The target is DddL, a putative dimethylsulfoniopropionate lyase from Cereibacter sphaeroides. Its site combines a helical face with neighbouring loops and strands, rich in charged side chains. The binder is an antibody Fv, and all structures and binding outcomes here are computed, with none measured experimentally.

Target sequence: MHSLSERVEQLRLNDCPDWLYLLHEFDALYRQGSDGGSRPIRTHRKRVRDSLALIVEANPAVNDRPPEVKPVTAHLGRALDLGERGAVQGMSRALARVAGRLTWEYGYEKVPKALARKYAYCEILGPRGPICAERLILGFVLFAPSTTYPQHSHKDIEESYISVAGAWSENDAAVHAPGSLILNRPGLEHRITTGDLSPCLLAYAWTGSEERLNQPGMKLSSPRKARIEKGI

Starting design: VH: EVQLVQSGAEVKKPGESLKISCKASGYSFTSYWINWVRQMPGKGLEWMGRIYPGDSDTNYAGKFKDQVTISADKSISTAYLQWSSLKASDTAMYYCARLYDHWGYFDYWGQGTLVTVSS VL: DIQMTQSPSSLSASVGDRVTITCRASQDISNYLNWYQQKPGKAPKLLIYDASNLETGVPSRFSGSGSGTDFTFTISSLQPEDIATYYCQQYDKRPYTFGQGTKVEIK

Modelled complex:
Amino acid sequence: MHSLSERVEQLRLNDCPDWLYLLHEFDALYRQGSDGGSRPIRTHRKRVRDSLALIVEANPAVNDRPPEVKPVTAHLGRALDLGERGAVQGMSRALARVAGRLTWEYGYEKVPKALARKYAYCEILGPRGPICAERLILGFVLFAPSTTYPQHSHKDIEESYISVAGAWSENDAAVHAPGSLILNRPGLEHRITTGDLSPCLLAYAWTGSEERLNQPGMKLSSPRKARIEKGI
Amino acid sequence: EVQLVQSGAEVKKPGESLKISCKASGYSFTSYWINWVRQMPGKGLEWMGRIYPGDSDTNYAGKFKDQVTISADKSISTAYLQWSSLKASDTAMYYCARLYDHWGYFDYWGQGTLVTVSS
Amino acid sequence: DIQMTQSPSSLSASVGDRVTITCRASQDISNYLNWYQQKPGKAPKLLIYDASNLETGVPSRFSGSGSGTDFTFTISSLQPEDIATYYCQQYDKRPYTFGQGTKVEIK
């Protein structure tokens, strides 16, 4: 009694409960504080949530990527432990369920050697998947303790960060708690500095033109150029 | 306060060159796209193209590619729209407009520059 | 290029009337659609962004809805100062494109 054939099926989001759970936690992160914050922040939160809702409803393709680690990923377990005890523990639990499946990378361009040991990011949803989308990118950035991450240039992309775990500051200002959102706006400098004692895990979202979100070769600003632009 | 102030109205003949300007103030000129929008008499709005003054990256709508040149001088926070040889069909109102944040809608507009091309 | 088709091209209505303008995209643009008002001799002014969000300072009688390809702009109770031409505009893909406009007049 052998079946005549098995058809290879395209995995879709509804077939992947751990990915779907993670996306529900992204929605929850961006729902928070909808009646607070500045107008640009409220607008951005709504864009992310509206785009995510349309994508989830469409039951997109899921294409697994080979798992990949970076030196900083040695900190992931500690970051998840910290996040589970914090204000956004649902996200930490959701990420933990897929942690072994993540593809950590430096992006599409060369990364300064000093920074390469202290950070990496992974895409969860976007043009490269694993959850396929054209008009939204969601992911995580992980920083080692005592990391300075320079501002990078995004001409056609609106970008936000939400802290999941760890302490960080923007432009040497007040320290940001988990659940806080920072919007990377034009004309504002966004240097991230992490605390000395714990790693820092940020969720991120990019909205932008479909053409730009699909383009390989997104670049970090050089630390030297970023300092000059800040008038140091 | 953000302002985009355009150069004054122009009356030209076919074949002449023209460069009109859009001077920005009240924000970081190099960090926002500046767009050009044409409105022919009695007609609607047409996006012509844009420039990112920080690195001079430019994009054109296909019908305006090779018909106009978009440029910027970041030392004086000014964007330009330029024709090498005007046609009667170039008679229109031309607006510059800033793109909100990195992507979205046009949040600030210049007052417009009326260009009239007639023999 | 994404074509944006507005309907009607013009209309005339009385003060207090409900006015509805539609905009159709030639392909799915998600909710990346804006509505502008242009009064004679003036630059366009943003009223609604991302299909349904009212710009700050815009009266609540203005509203928008839709996603994908079909979008609607509504003035719930037309006022004399609403005499203008209204444009939809998509920003999903370059070139950014506008509808041909809808001229609104008072009877």

Binder residues are marked HC (heavy chain) or LC (light chain), and unmarked residues are the target's. Numbering runs sequentially along each chain, without an antibody scheme.

The first round combines HC N59Y, HC H102S and LC K93Y. HC Asn59 has no lasting contact, HC His102 lies against His154 through Glu158 and Pro186, and LC Lys93 pairs with Glu210. Is this variant predicted to bind worse than the start? Yes, far worse. No reliable binding arrangement emerges, so the responsible substitution is unclear.

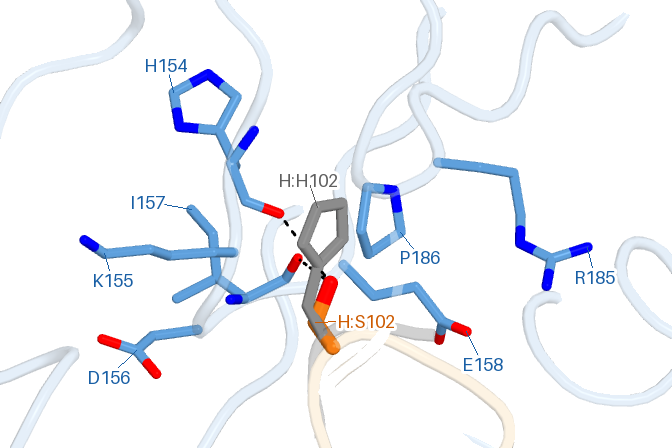
HC H102S is shown near Lys155, Asp156 and Pro186, with the old side chain gray, the new one orange and target residues blue. Here and below, any dashes link polar atoms that lie close in one sampled model; the text counts only contacts that most of the models share.

Is stronger binding predicted with HC H102Y and LC K93N, which replace the histidine hydrogen-bonded to the His154 and Asn184 backbones and the lysine paired with Glu210? No, it appears far weaker. Again the antibody cannot be placed reliably. Tyrosine may fit the histidine's niche poorly, though neither substitution is isolated.

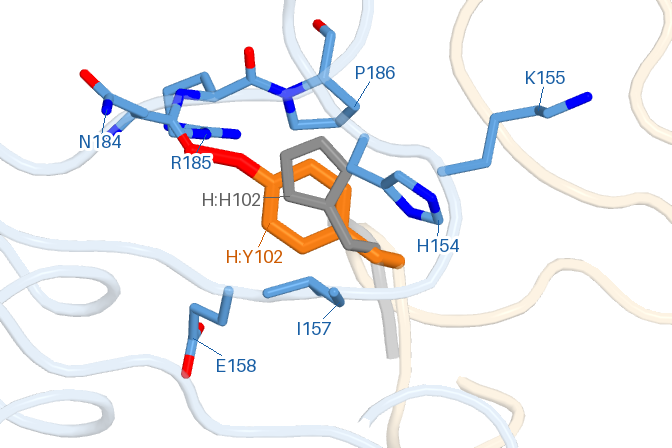
HC H102Y is shown near His154, Asn184 and Pro186.

HC H102N and LC K93N revisit those positions, alongside LC S30Y, N31Y and N53Y, whose original residues respectively touch Arg135, graze Asp50 and rest on Lys46. Is complex formation favoured or disfavoured? Favoured, in the prediction, and this becomes the working design.

HC Asn102 makes a backbone hydrogen bond with Asp156. LC Tyr30 covers Leu54, Ile55 and Arg135, while LC Tyr31 lies along the helix, hydrogen-bonding to Ser51 and the Arg47 backbone. LC Tyr53 hydrogen-bonds to Lys46, and the Glu210 salt bridge disappears. Burying the helix under aromatic rings plausibly helps, but the credit belongs to the whole set.

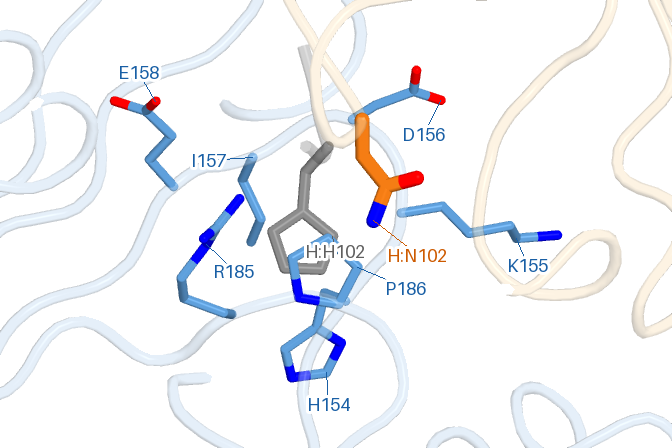
HC H102N is shown near Lys155, Asp156 and Pro186.

Would HC R50N, G54L and D57W be a step backward, given that HC Arg50 pairs with Asp156, HC Asp57 pairs with Lys155 and HC Gly54 has no stable partner? Probably yes, for predicted binding. The antibody sits differently, with HC Trp57 on Ser51, Leu54 and Arg135, and HC Leu54 on Ser209. Removing two salt bridges may release its hold on the loop.

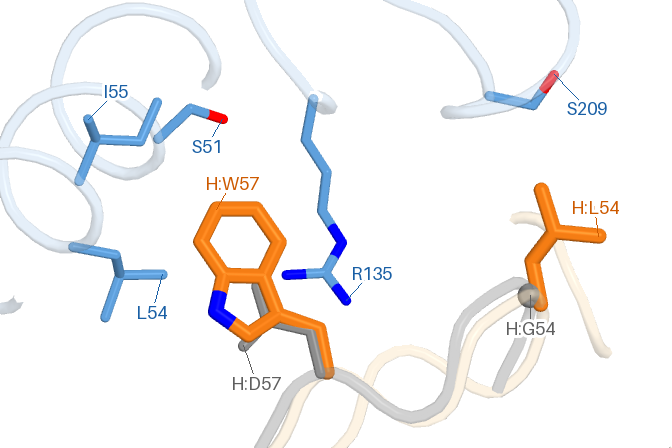
HC D57W and G54L are shown near Ser51, Leu54, Arg135 and Ser209, with the old binder laid onto the new pose.

HC Asn102 touches Lys155 and Pro186 and bonds to the Asp156 backbone. With HC N102Q, would the binder hold on more firmly? No, it is expected to hold less firmly. Glutamine keeps the packing but loses the backbone bond, and HC Trp33 lets go of Asp156. The extra methylene may disturb a close fit.

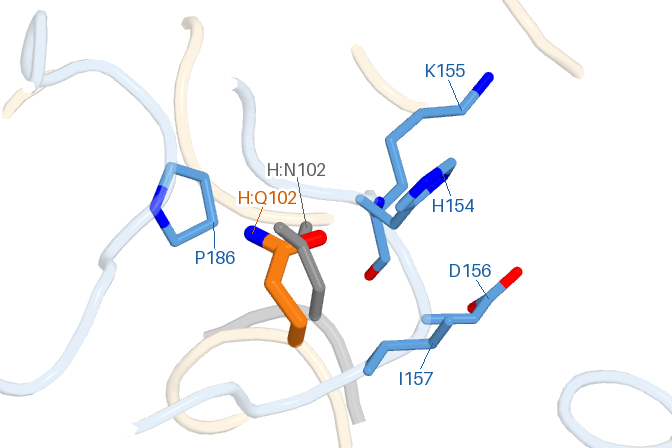
HC N102Q is shown near Lys155, Asp156 and Pro186.

HC N102A replaces that same asparagine, HC Y108S changes a residue without steady contact, and LC Y53N removes the tyrosine bonded to Lys46. Is their combination worse at binding than the working design? No, it is predicted to be better, and all three are kept. HC Ala102 nestles against Asp156 and Ile157, while LC Asn53 still touches Lys46. A compact residue may suit this niche, but alanine is not tested alone, and the earlier serine combination shows that smallness guarantees nothing.

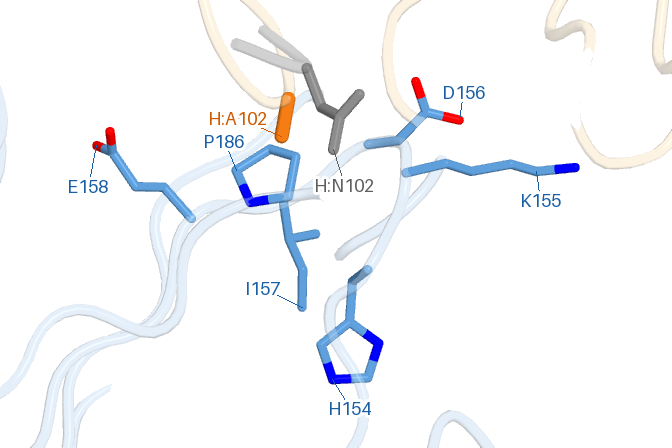
HC N102A is shown near Asp156 and Ile157.

HC Tyr32 only brushes Arg185 and Pro186, whereas LC Tyr31 spans Arg47, Asp50, Ser51 and Leu54. Are HC Y32L and LC Y31Q together predicted to strengthen binding? No, it appears much weaker. HC Leu32 meets Pro186, but LC Gln31 retains only Asp50. Losing the ring's packing and hydrogen bonds along the helix is the likelier cause.

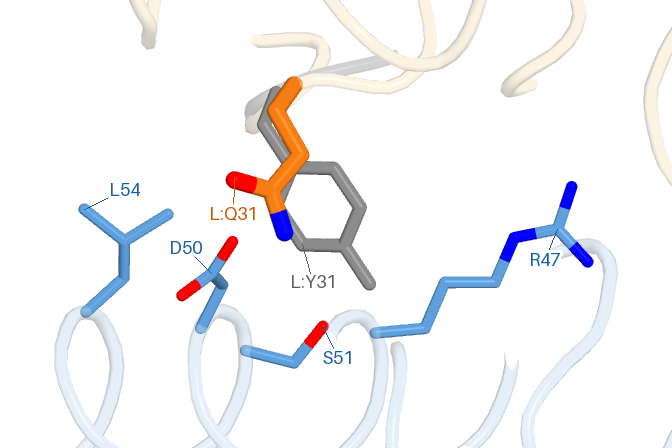
LC Y31Q is shown near Arg47, Asp50, Ser51 and Leu54.

Is complex formation favoured or disfavoured by LC Y30W, where tyrosine now covers Ser51, Leu54, Ile55 and Arg135? Neither, as modelled binding is about the same, and the working design stands. Tryptophan reaches the same residues, suggesting that either ring serves this patch.

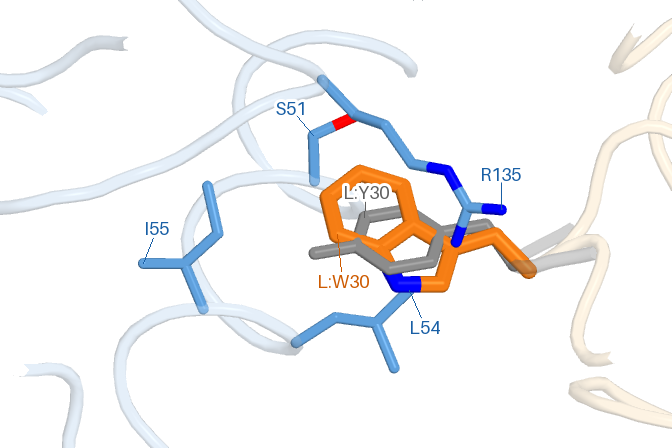
LC Y30W is shown near Ser51, Leu54, Ile55 and Arg135.

Would LC Y30W on that patch be a step backward when joined by HC R98K, at a position with no sustained target contact? No, the pair is a predicted step forward and enters the working design. LC Trp30 covers the same patch, and HC Lys98 gains no steady partner. Elsewhere, HC Tyr100 meets Arg39 and Pro40, and the HC Trp103 backbone bonds to Arg47. Since tryptophan alone changes little, lysine seems to help indirectly, perhaps by reshaping its loop.

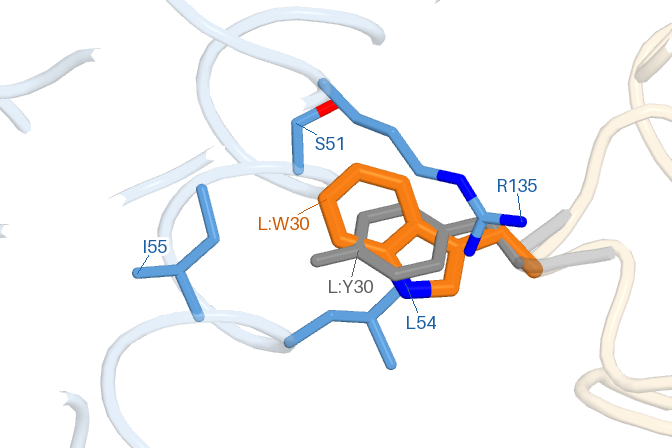
LC Y30W is shown beside Ser51, Leu54, Ile55 and Arg135.

HC Tyr100 rests on Arg39 and Pro40, HC Gly104 skims Arg47, and LC Ser52 grazes Lys46. Would HC Y100W, HC G104T and LC S52D give a firmer hold? No, the computed hold is about as firm, and they are not kept. HC Trp100 extends to Thr43 and Arg185, HC Thr104 hydrogen-bonds to Arg47, and LC Asp52 pairs with Lys46. Losing the bond between HC Trp103 and Arg47 may offset these gains.

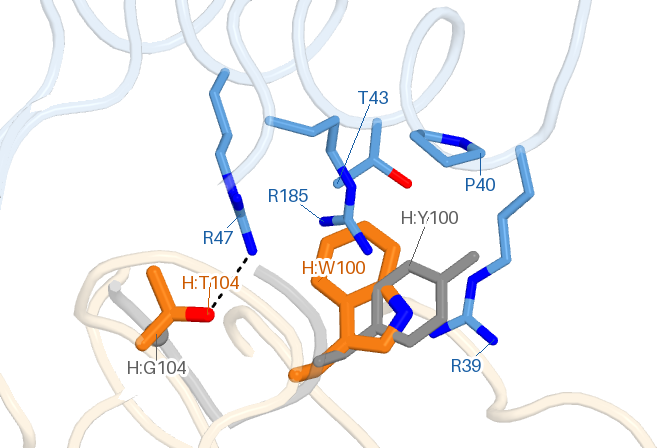
HC Y100W and G104T are shown near Arg39, Thr43 and Arg47.

HC Trp103 lies against Asp156, Gly208 and Ser209, LC Tyr31 lines the helix, and LC Tyr49 contacts Arg39 and Thr43. Is a variant with HC W103H, LC Y31H and LC Y49V worse at binding? Yes, far worse by prediction. HC His103 finds hydrogen bonds to Arg47, Glu158 and Thr207, but LC His31 loses Arg47 and Leu54, and LC Val49 scarcely reaches the target. New polar contacts apparently cannot replace the broad aromatic packing.

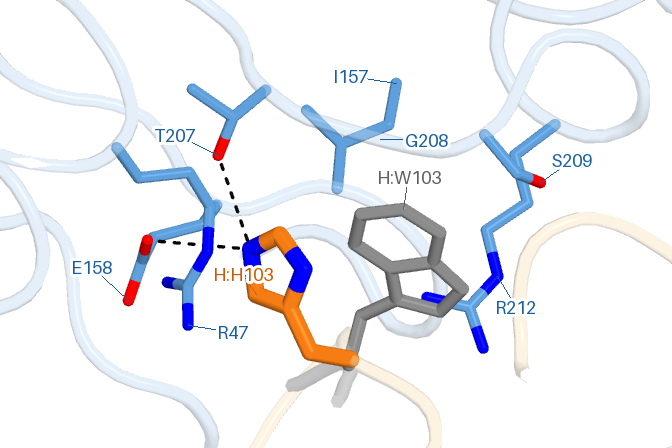
HC W103H is shown near Arg47, Glu158 and Thr207.

Is stronger binding predicted for HC Y100W with HC Y105H, replacing one tyrosine resting on Arg39 and Pro40 and another hydrogen-bonded to Arg39? No, it appears weaker. HC Trp100 adds Thr43, but HC His105 loses the Arg39 bond, possibly because histidine has a shorter reach.

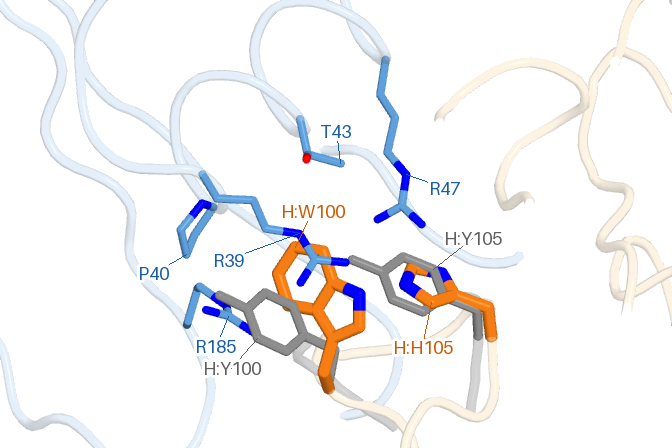
HC Y100W and Y105H are shown near Arg39, Pro40 and Thr43.

Do HC Y100W and G104T, replacing the tyrosine on Arg39 and Pro40 and the glycine beside Arg47, favour or disfavour the complex? Neither, in the model, so the working design stays. Contacts with Thr43 and Arg47 appear, while HC Trp103 loses its Arg47 bond and LC Tyr31 its packing on Ser51, which looks like an even trade.

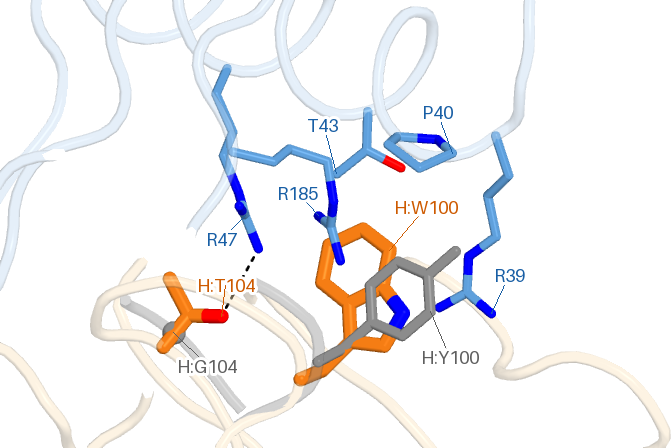
HC Y100W and G104T are shown beside Pro40, Thr43 and Arg47.

Would HC Y100W alone, enlarging the ring over Arg39 and Pro40, be a step backward? No, predicted binding roughly stands still, and tyrosine stays. Tryptophan adds Thr43 without evident benefit. Its neutrality points to HC Y105H as the likely cause of the earlier pair's decline.

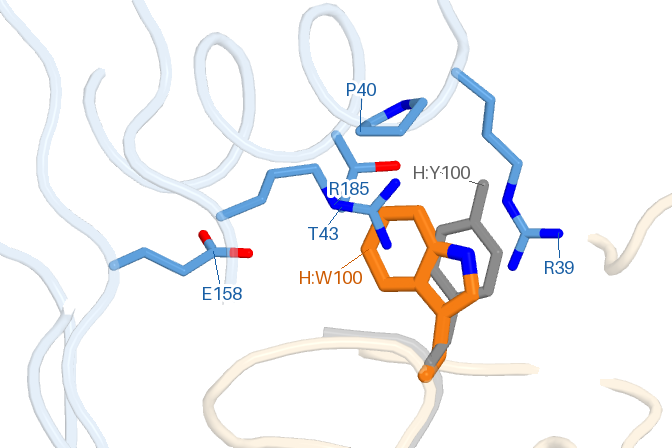
HC Y100W is shown near Arg39, Pro40 and Thr43.

The best design carries HC R98K, H102A and Y108S with LC S30W, N31Y and K93N. It is predicted to bind far better than the start, with a confidently modelled interface.

Final design: VH: EVQLVQSGAEVKKPGESLKISCKASGYSFTSYWINWVRQMPGKGLEWMGRIYPGDSDTNYAGKFKDQVTISADKSISTAYLQWSSLKASDTAMYYCAKLYDAWGYFDSWGQGTLVTVSS VL: DIQMTQSPSSLSASVGDRVTITCRASQDIWYYLNWYQQKPGKAPKLLIYDASNLETGVPSRFSGSGSGTDFTFTISSLQPEDIATYYCQQYDNRPYTFGQGTKVEIK

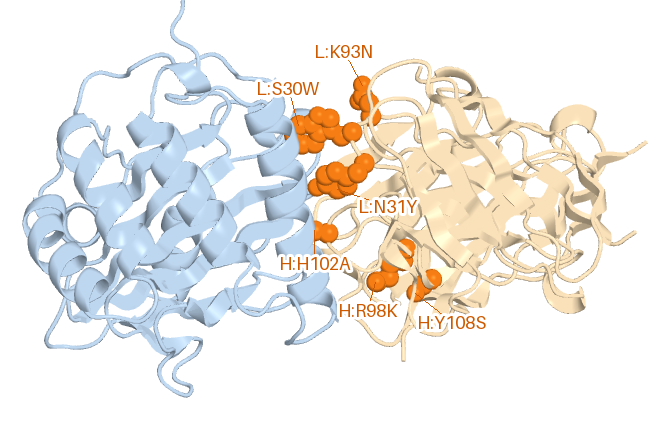
The final complex is shown with the target pale blue, the binder pale orange and side chains that differ from the start as orange spheres.

What does this target want from a binder? The predictions favour aromatic cover along its helix, with tyrosine or tryptophan at LC 30 and HC 100 and tyrosine at LC 31, LC 49 and HC 105. Beside the loops, they favour HC Trp33 and HC Trp103, with alanine at HC 102 and lysine at HC 98 in the best combination. Complementary charges surround these contacts: HC Arg50 meets Asp156, HC Asp55 and HC Asp57 meet Lys155, and acidic binder residues face Arg39, Arg47, Arg135 and Arg185.

The predictions disfavour glutamine at HC 102 and histidine at HC 105. From combined substitutions only, they also caution against serine or tyrosine at HC 102, shrinking the rings at LC 31, LC 49 and HC 103, and probably removing the salt bridges to Lys155 and Asp156. Extra contacts bring little predicted benefit when existing ones are lost in exchange.